The target was a phage ABA sandwich domain-containing protein from Pseudomonadota: MDDRELLELAAKAAGIVVQWKEDGRSFQVVRGLPFTWNPLTDDGDALRLAAGLCLNVLSSEACVVVEDEKGVECIEYFYGPEDYTSGWRRAIVRAAAAIGRAM

The starting antibody Fv, numbered sequentially along each chain, was: VH: QVQLVQSGAEVKKPGASVKVSCKASGYTFTDYHMHWVRQAPGQGLEWMGYIRPDAGGTSYHQNFKDRVTMTRDTSISTAYMELSRLRSDDTAVYYCARGLKPSLEGGILAIWGQGTTVTVSS VL: DIVMSQSPSSLSASVGDRVTITCKSSQSLYDYLLKKNFLAWYQQKPGKSPKLLIYWASTRESGVPDRFSGSGSGTDFTLTISSLQPEDFATYYCQQWYSPITFGQGTKLEIK

This is the structural model for those sequences.
Amino acid sequence: MDDRELLELAAKAAGIVVQWKEDGRSFQVVRGLPFTWNPLTDDGDALRLAAGLCLNVLSSEACVVVEDEKGVECIEYFYGPEDYTSGWRRAIVRAAAAIGRAM
Amino acid sequence: QVQLVQSGAEVKKPGASVKVSCKASGYTFTDYHMHWVRQAPGQGLEWMGYIRPDAGGTSYHQNFKDRVTMTRDTSISTAYMELSRLRSDDTAVYYCARGLKPSLEGGILAIWGQGTTVTVSS
Amino acid sequence: DIVMSQSPSSLSASVGDRVTITCKSSQSLYDYLLKKNFLAWYQQKPGKSPKLLIYWASTRESGVPDRFSGSGSGTDFTLTISSLQPEDFATYYCQQWYSPITFGQGTKLEIK
């Protein structure tokens, strides 16, 4: 599943209508104003996505596990500290996308 | 049958670059992490990094971070590793290796390519 | 990086012998979240690529003979071959993936 599909499914889960610019940037329109929305690259967007879906985020030095109460579970492994935040964002988006796919 | 087939042996001079390919077959290429590991003659195994073929995201070991680039072409199920500014101590067999399970256990290296010998000599 | 130290560096043994190879890590490989040890064992024969034997410290990979077993936890791990066969003549590596992947230096097993 590519990133665009992941973001569209995650947006579906969150009740967000995501729109795309020709350069590949993703955004949502709120009260007529465009706001960049990409939880794969933006820490704040990822955090709001996880919180809005009530996802559990559990982490160790080796991995992050993101799950919901209905049995969705996504794991991202770390191969060093540079993977931590990107791994968290990706696990959150994958979990949200799994929820959106099931809707 | 799951298989990783690598490109042929390379002989390079110091300062050059080498690009090794790894063609996957028998499974869904984008579902598994692809790792690169090298082995100098008579030495042990050294992990270089990995790529996520779905999105192309990479993570490199600190020792190679400045000189390695890992890419893929999903249309032909092929991963690539390019090492630049070669030195004589980069002489090694270079392996691609796939994780055991889809996206979940990526550091358990279950399937290995046959290896590509890269010789760096002046 | 987590340093993986294997012992012995080499050994000779006869067909039918019980062989043990140890692996020590510079820090614990046990993950409290997953309740698993991030330790694998590989076999490599001359001129061949490595072959996965054991993962999660003690789980045998499919197709690996029962005579291979793994044990240990935390920092101390053991690979055991209960009855050595001629085809077990190889170099064995332990590997962690708890942090940036590292391998032990290898143990070369030669048959007398």
């Amino acid at each position: 599943m590519d990133d665009r599909e992941l973001l569209e499914l995650a947006a579906k889960a969150a009740g967000i209508v995501v729109q795309w610019k020709e350069d590949g940037r993703s955004f949502q329109v709120v009260r007529g104003l465009p706001f960049t929305w990409n939880p794969l690259t933006d820490d704040g967007d990822a955090l709001r996505l996880a919180a809005g879906l009530c996802l559990n985020v559990l982490s160790s030095e080796a991995c992050v596990v993101v799950e919901d109460e209905k049995g969705v579970e996504c794991i991202e492994y770390f191969y060093g500290p540079e993977d931590y935040t990107s791994g968290w964002r990706r696990a959150i988006v994958r979990a949200a996308a799994a929820i959106g796919r099931a809707m | 049958q799951v298989q990783l087939v690598q490109s042929g042996a390379e002989v390079k001079k110091p300062g050059a670059s080498v690009k090794v390919s790894c063609k996957a077959s028998g499974y869904t290429f984008t579902d598994y992490h692809m790792h690169w590991v090298r082995q100098a003659p008579g030495q042990g195994l050294e992990w270089m990094g990995y790529i996520r073929p779905d999105a192309g995201g990479t993570s490199y070991h600190q020792n190679f971070k400045d000189r390695v680039t890992m890419t893929r072409d999903t249309s032909i199920s092929t991963a690539y590793m390019e090492l630049s500014r070669l030195r004589s101590d980069d002489t090694a067999v270079y392996y691609c290796a796939r994780g055991l399970k889809p996206s979940l256990e990526g550091g358990i290296l279950a399937i290995w390519g046959q290896g590509t010998t890269v010789t760096v000599s002046s | 990086d987590i340093v993986m130290s294997q012992s012995p560096s080499s050994l000779s043994a006869s067909v039918g012998d019980r062989v043990t190879i140890t692996c020590k890590s510079s820090q614990s490989l046990y993950d409290y979240l997953l309740k698993k040890n991030f330790l694998a064992w590989y076999q490599q024969k001359p001129g061949k690529s490595p072959k996965l034997l054991i993962y999660w410290a003690s789980t045998r990979e499919s197709g690996v003979p029962d005579r291979f077993s793994g044990s240990g936890s935390g920092t101390d791990f053991t690979l055991t071959i209960s009855s050595l066969q001629p085809e077990d003549f190889a170099t064995y590596y332990c590997q962690q993936w708890y942090s940036p992947i590292t391998f032990g230096q290898g143990t070369k097993l030669e048959i007398k």

Nothing here was measured; all structures and outcomes are computed predictions.

Heavy S103->P + heavy G106->S, applied to the starting design, yielded a binder predicted to be tighter. Heavy S103 had only grazed target I75 and R94, whereas proline packed against I75 and may have stiffened CDR-H3. Heavy S106 made a backbone hydrogen bond to target Y79. Heavy H35 and light W97 also gained hydrogen bonds, while heavy L104 and G107 lost theirs. Neither mutation could be credited alone, and the pair became the template, the best design so far and the basis for further mutations.

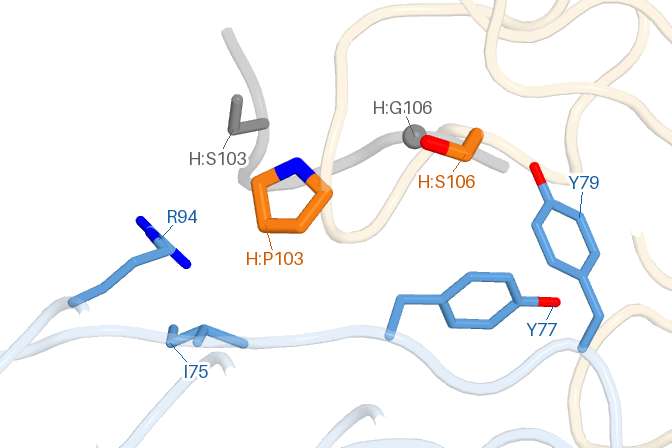
Heavy S103->P + heavy G106->S near target I75, Y77, Y79 and R94, with old side chains gray, new ones orange and target residues blue. In every panel, a dashed line is a polar contact in that particular model; the discussion ignores those that don't recur across predictions.

Given light P100->S, the variant was expected to surpass the template in binding. Proline had rested against target G80 and P81; serine instead formed a backbone-to-backbone hydrogen bond with target Y79. Replacing proline frees a backbone NH and relaxes the chain's geometry, which probably allowed this pairing. The mutation was carried forward.

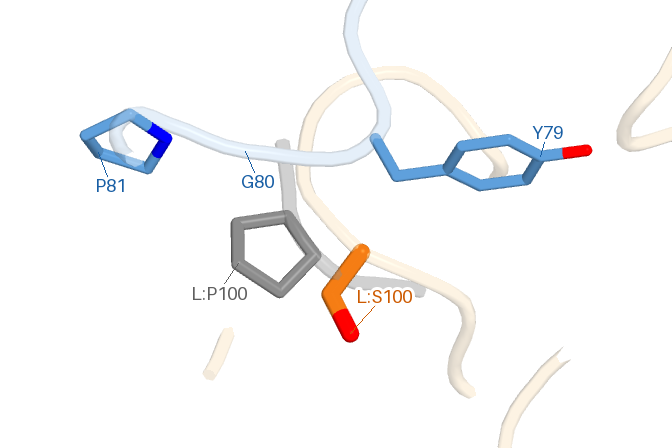
Light P100->S beside target Y79, G80 and P81.

The light W97->D + light S100->I variant was predicted to bind less avidly than the template. Aspartate gave up tryptophan's packing and backbone hydrogen bond with target Y77, and merely brushed target F78. Isoleucine leaned on target G80 but lost the backbone pairing with target Y79, whose hydrogen bonds to heavy H33 and H35 also disappeared. Either mutation could have loosened the hold on these tyrosines, and neither was kept.

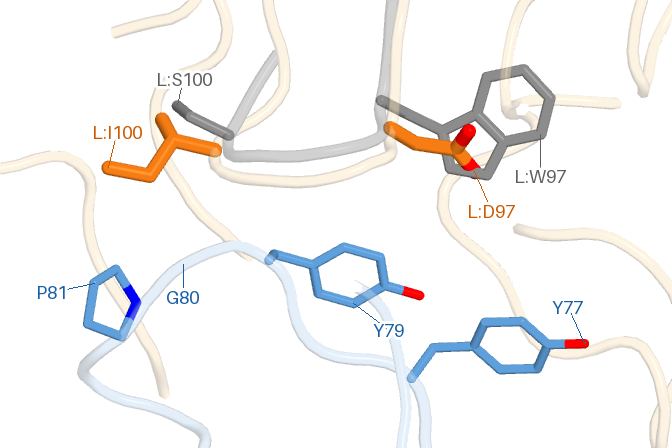
Light W97->D + light S100->I with target Y77, Y79, G80 and P81.

Predicted binding under light W97->Y was preserved. Tyrosine retained the backbone hydrogen bond to target Y77 without tryptophan's packing, and heavy P103 came away from target I75. A smaller aromatic residue apparently sufficed here, but the template kept tryptophan.

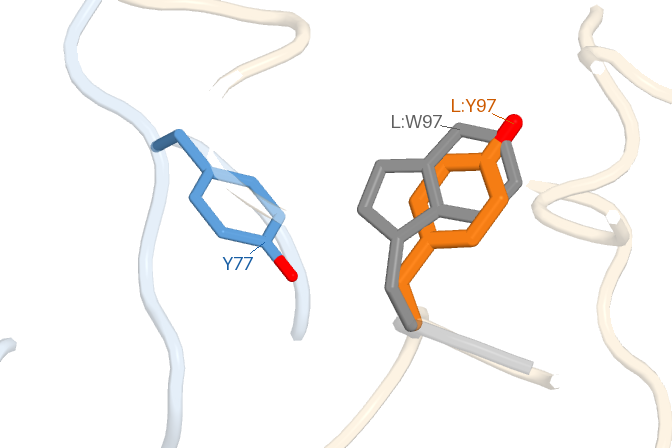
Light W97->Y next to target Y77.

Light Y98->H yielded a binder computed to be about equivalent to the template. Tyrosine had covered target E61 and A62, while the smaller histidine ring packed only on E61. The contact with A62 therefore seemed dispensable at this position. The template was unchanged.

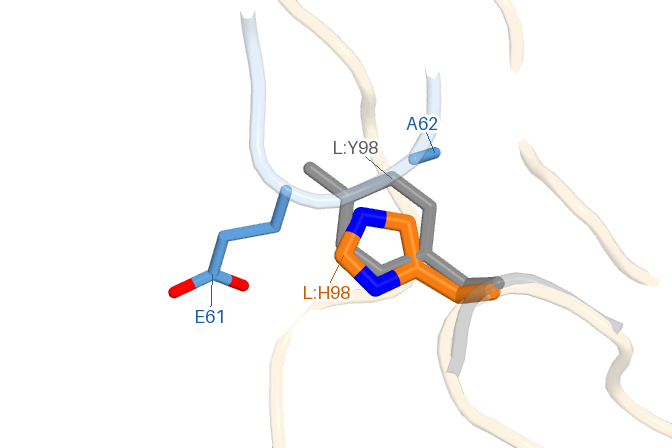
Light Y98->H beside target E61 and A62.

Given light D31->W + light L33->Y, the variant was expected to fall far short of the template in binding. Light D31 had hydrogen-bonded to target S60, and light L33 had lain along target L58, S59 and S60. The variant could not be placed reliably, so its contacts were unknown. Large aromatics may have crowded CDR-L1 against this strand, and the pair was dropped.

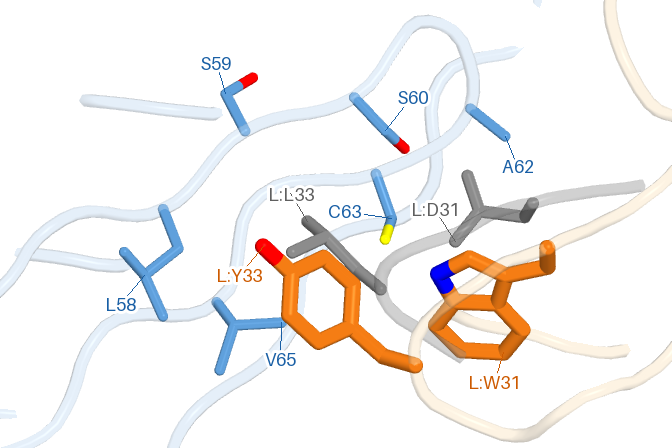
Light D31->W + light L33->Y, overlaid on the template's pose, with target L58, S59, S60, A62, C63 and V65.

The heavy S106->Y + light F38->W variant was predicted to bind much less avidly than the template and was set aside. In the template, heavy S106 only skimmed target Y77 and Y79, while light F38 packed against target A62 and Y77. Both mutations added bulk around Y77, where room may have been limited, but no dependable model of the complex emerged to confirm this.

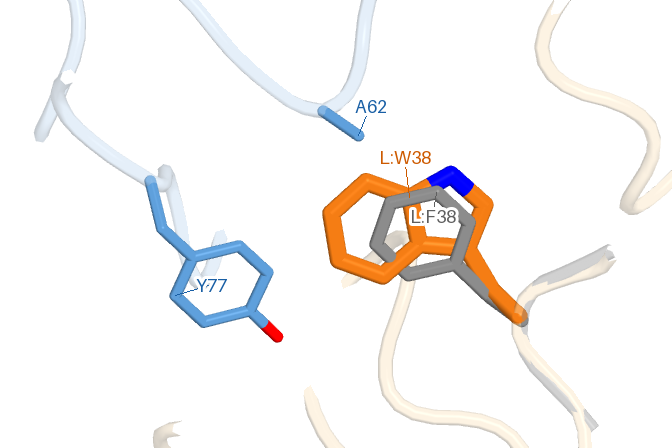
Light F38->W, superimposed on the template's pose, with target A62 and Y77.

Predicted binding under heavy S106->G + light L34->G was severely impaired, and the template stood. The variant had no trustworthy binding pose. Glycine removed the leucine side chain that had packed on target C63 and could have made both loops more mobile. The starting design had docked with glycine at heavy 106, which cast some suspicion on the light mutation, though this trial did not isolate it.

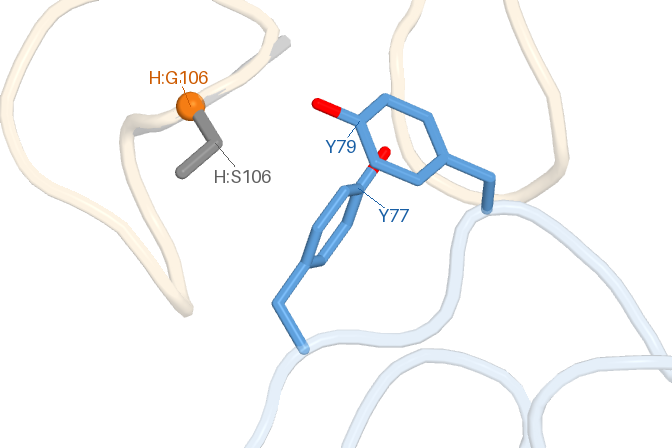
Heavy S106->G, laid onto the template's pose, with target Y77 and Y79.

Heavy S59->T + light F38->M yielded a binder predicted to be on a par with the template. Threonine lost serine's hydrogen bond to target E82 and made only glancing contact with E82 and D83. Methionine maintained the packing on target A62 and Y77, and light L33 reached target C63. A flexible hydrophobic side chain thus appeared able to stand in for the ring at light 38. Neither mutation was adopted.

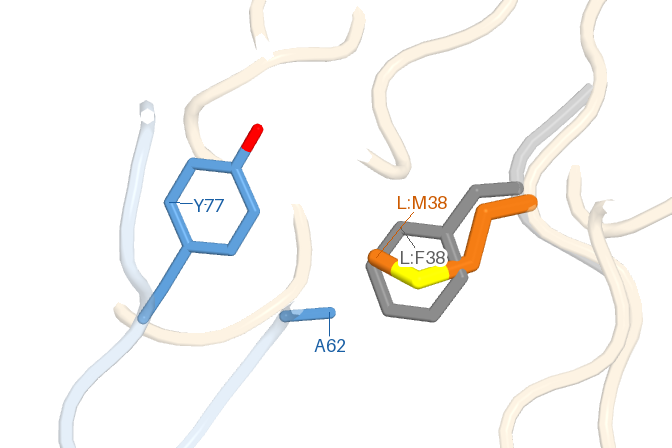
Light F38->M against target A62 and Y77.

Given heavy P103->V, the variant was expected to fall far below the template in binding. Valine packed on target Y77, whereas proline had packed on target I75. Losing I75 did not by itself explain the drop, since that contact had also vanished under light W97->Y at no evident cost. More plausibly, proline's constrained backbone held CDR-H3 in a useful shape. Proline stayed.

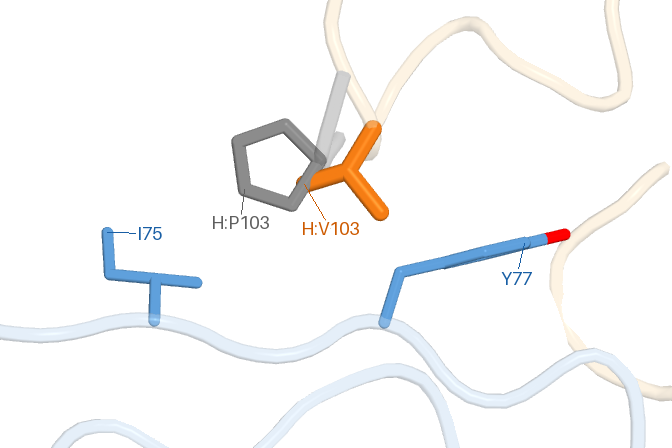
Heavy P103->V with target I75 and Y77.

The light L34->K + light F38->Y variant was predicted to bind far less avidly than the template. Lysine put a charge where leucine had met target C63, and tyrosine added a hydroxyl to the ring that had met target A62 and Y77. Burying either polar group without a partner could have been costly, although the modelled complex was too uncertain to show new contacts. Both mutations were discarded.

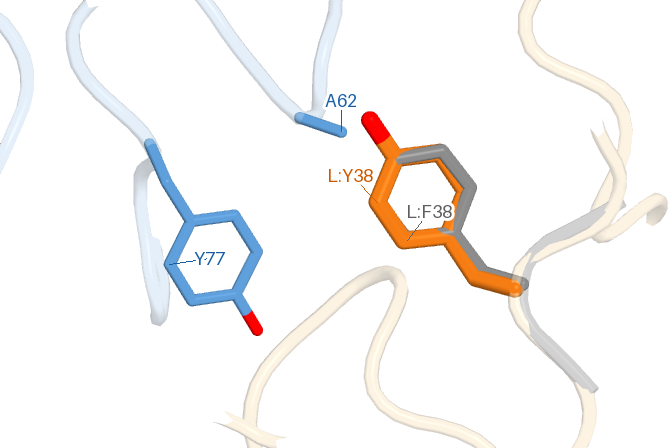
Light F38->Y, overlaid on the template's pose, with target A62 and Y77.

Computed binding under heavy S106->K + light S100->L was impaired. Lysine went beyond serine's faint contact, packing on target Y79 and making a backbone hydrogen bond to it, and leucine retained the backbone pairing with that residue. However, heavy P103 and L104 both left target I75, and light W97 lost its hydrogen bond to target Y77. These losses may have outweighed the gains, which included a salt bridge from heavy R52 to target D83. The template kept both serines.

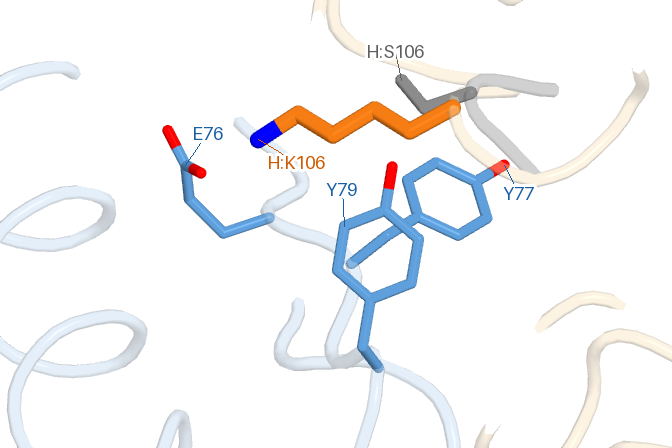
Heavy S106->K near target E76, Y77 and Y79.

Light F38->L + light Y98->M yielded a binder predicted to be much looser. Leucine lost target Y77 and scarcely reached target A62, while methionine hardly engaged target E61 and A62. New contacts from heavy W47, R52 and S59 evidently did not compensate. Each light position had tolerated an earlier replacement that retained packing, so losing it at both was a plausible cause. The pair was not retained.

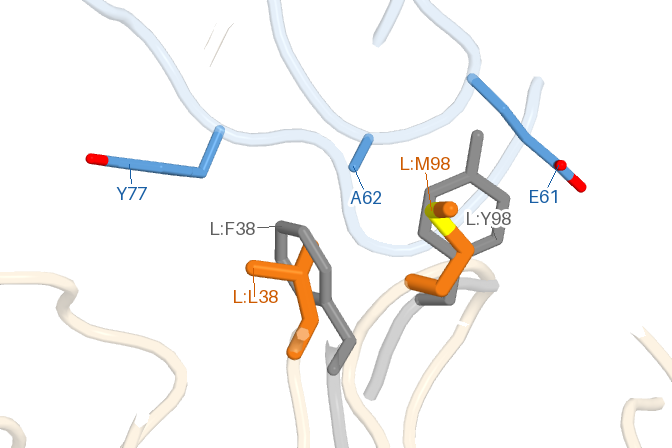
Light F38->L + light Y98->M with target E61, A62 and Y77.

Given light L33->N + light Y98->W, the variant was expected to trail the template in binding by a wide margin. Asparagine made the side chain along target L58, S59 and S60 polar, and tryptophan enlarged the ring that had covered target E61 and A62. Either could have spoiled the fit, but no reliable pose was available to distinguish them. The template remained as it was.

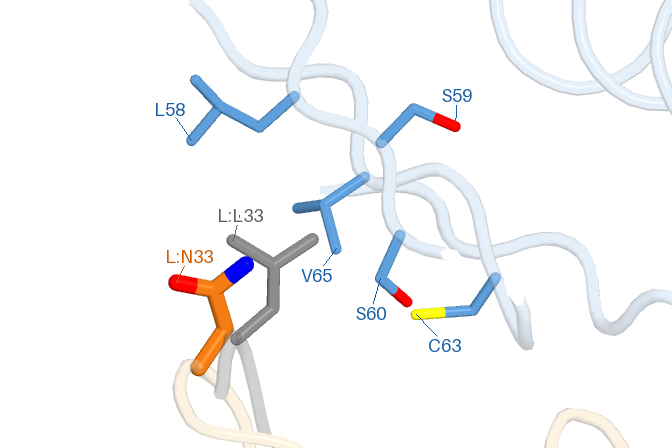
Light L33->N, superimposed on the template's pose, with target L58, S59, S60, C63 and V65.

The heavy L104->D + light Y32->R variant was predicted to bind less avidly than the template and was left behind. Aspartate abandoned leucine's packing on target I75, a hydrophobic partner probably ill suited to a carboxylate, and only grazed target Y77. Arginine preserved the hydrogen bond to the backbone of target S59 but lost tyrosine's packing on S60. Heavy H33 and H35 also lost their hydrogen bonds to target Y79, though heavy W47 and R52 gained contacts.

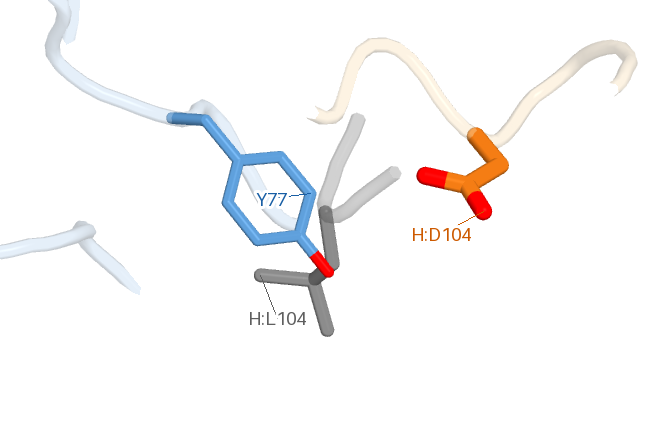
Heavy L104->D near target Y77, with the template laid onto the variant's pose.

Predicted binding under heavy Y50->M + light L33->I was improved, and this variant became the template. Methionine still packed on target Y79, and isoleucine on target L58, S59 and S60, so their own contacts did not explain the gain. Elsewhere, heavy W47 and S59 closed in on target Y79, and heavy R52 formed a salt bridge with target D83. The slimmer methionine may have let its neighbours settle around Y79, but its effect was not separated from isoleucine's.

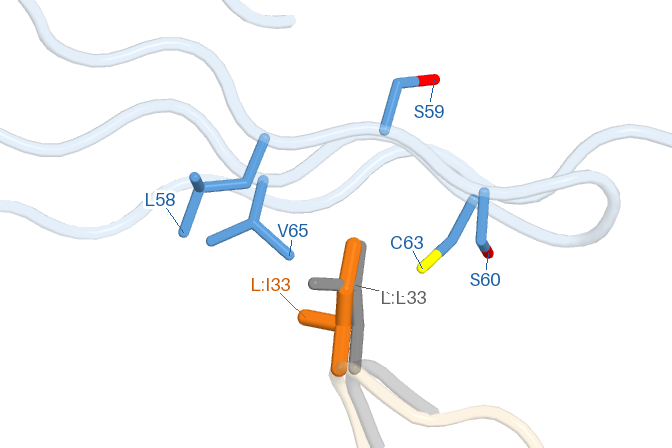
Light L33->I beside target L58, S59, S60, C63 and V65.

That variant was the best of the series, with a confidently modelled interface and predicted binding far better than the start's. It carried heavy Y50->M + heavy S103->P + heavy G106->S + light L33->I + light P100->S, and its sequence was: VH: QVQLVQSGAEVKKPGASVKVSCKASGYTFTDYHMHWVRQAPGQGLEWMGMIRPDAGGTSYHQNFKDRVTMTRDTSISTAYMELSRLRSDDTAVYYCARGLKPPLESGILAIWGQGTTVTVSS VL: DIVMSQSPSSLSASVGDRVTITCKSSQSLYDYILKKNFLAWYQQKPGKSPKLLIYWASTRESGVPDRFSGSGSGTDFTLTISSLQPEDFATYYCQQWYSSITFGQGTKLEIK

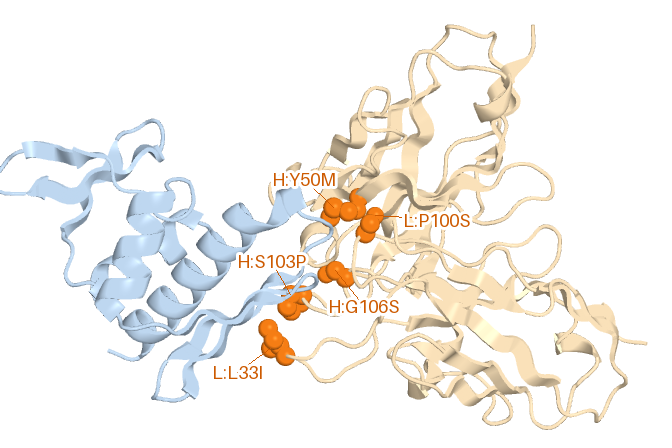
The whole final complex, with the target pale blue, the binder pale orange and side chains that differ from the start as orange spheres.

The predictions favored a binder that enclosed target Y79, with hydrogen bonds from heavy H33 and H35 and packing from heavy W47, M50, R52 and S59 and light I101. Small serines at light 100 and heavy 106 supplied backbone hydrogen bonds to the same tyrosine. Target I75 was best served by proline at heavy 103 and a hydrophobic residue at heavy 104, and target Y77 by an aromatic at light 97 and phenylalanine or methionine at light 38. The target stretch from L58 to C63 suited hydrogen-bonding residues at light 31 and 32, aliphatic side chains at light 33 and 34, and tyrosine or histidine at light 98. Heavy S59 and R52 gave the target's acidic E82 and D83 a hydroxyl and a positive charge.

The clearest predicted liability was replacing heavy P103 with valine. On the weaker evidence of paired mutations, the predictions also disfavored large aromatics at light 31 and 33, polar residues at light 33 and 34, glycine at light 34, and tryptophan, tyrosine or leucine at light 38. The same caution applied to aspartate at light 97 or heavy 104, and to bulky replacements for the serines beside target Y79.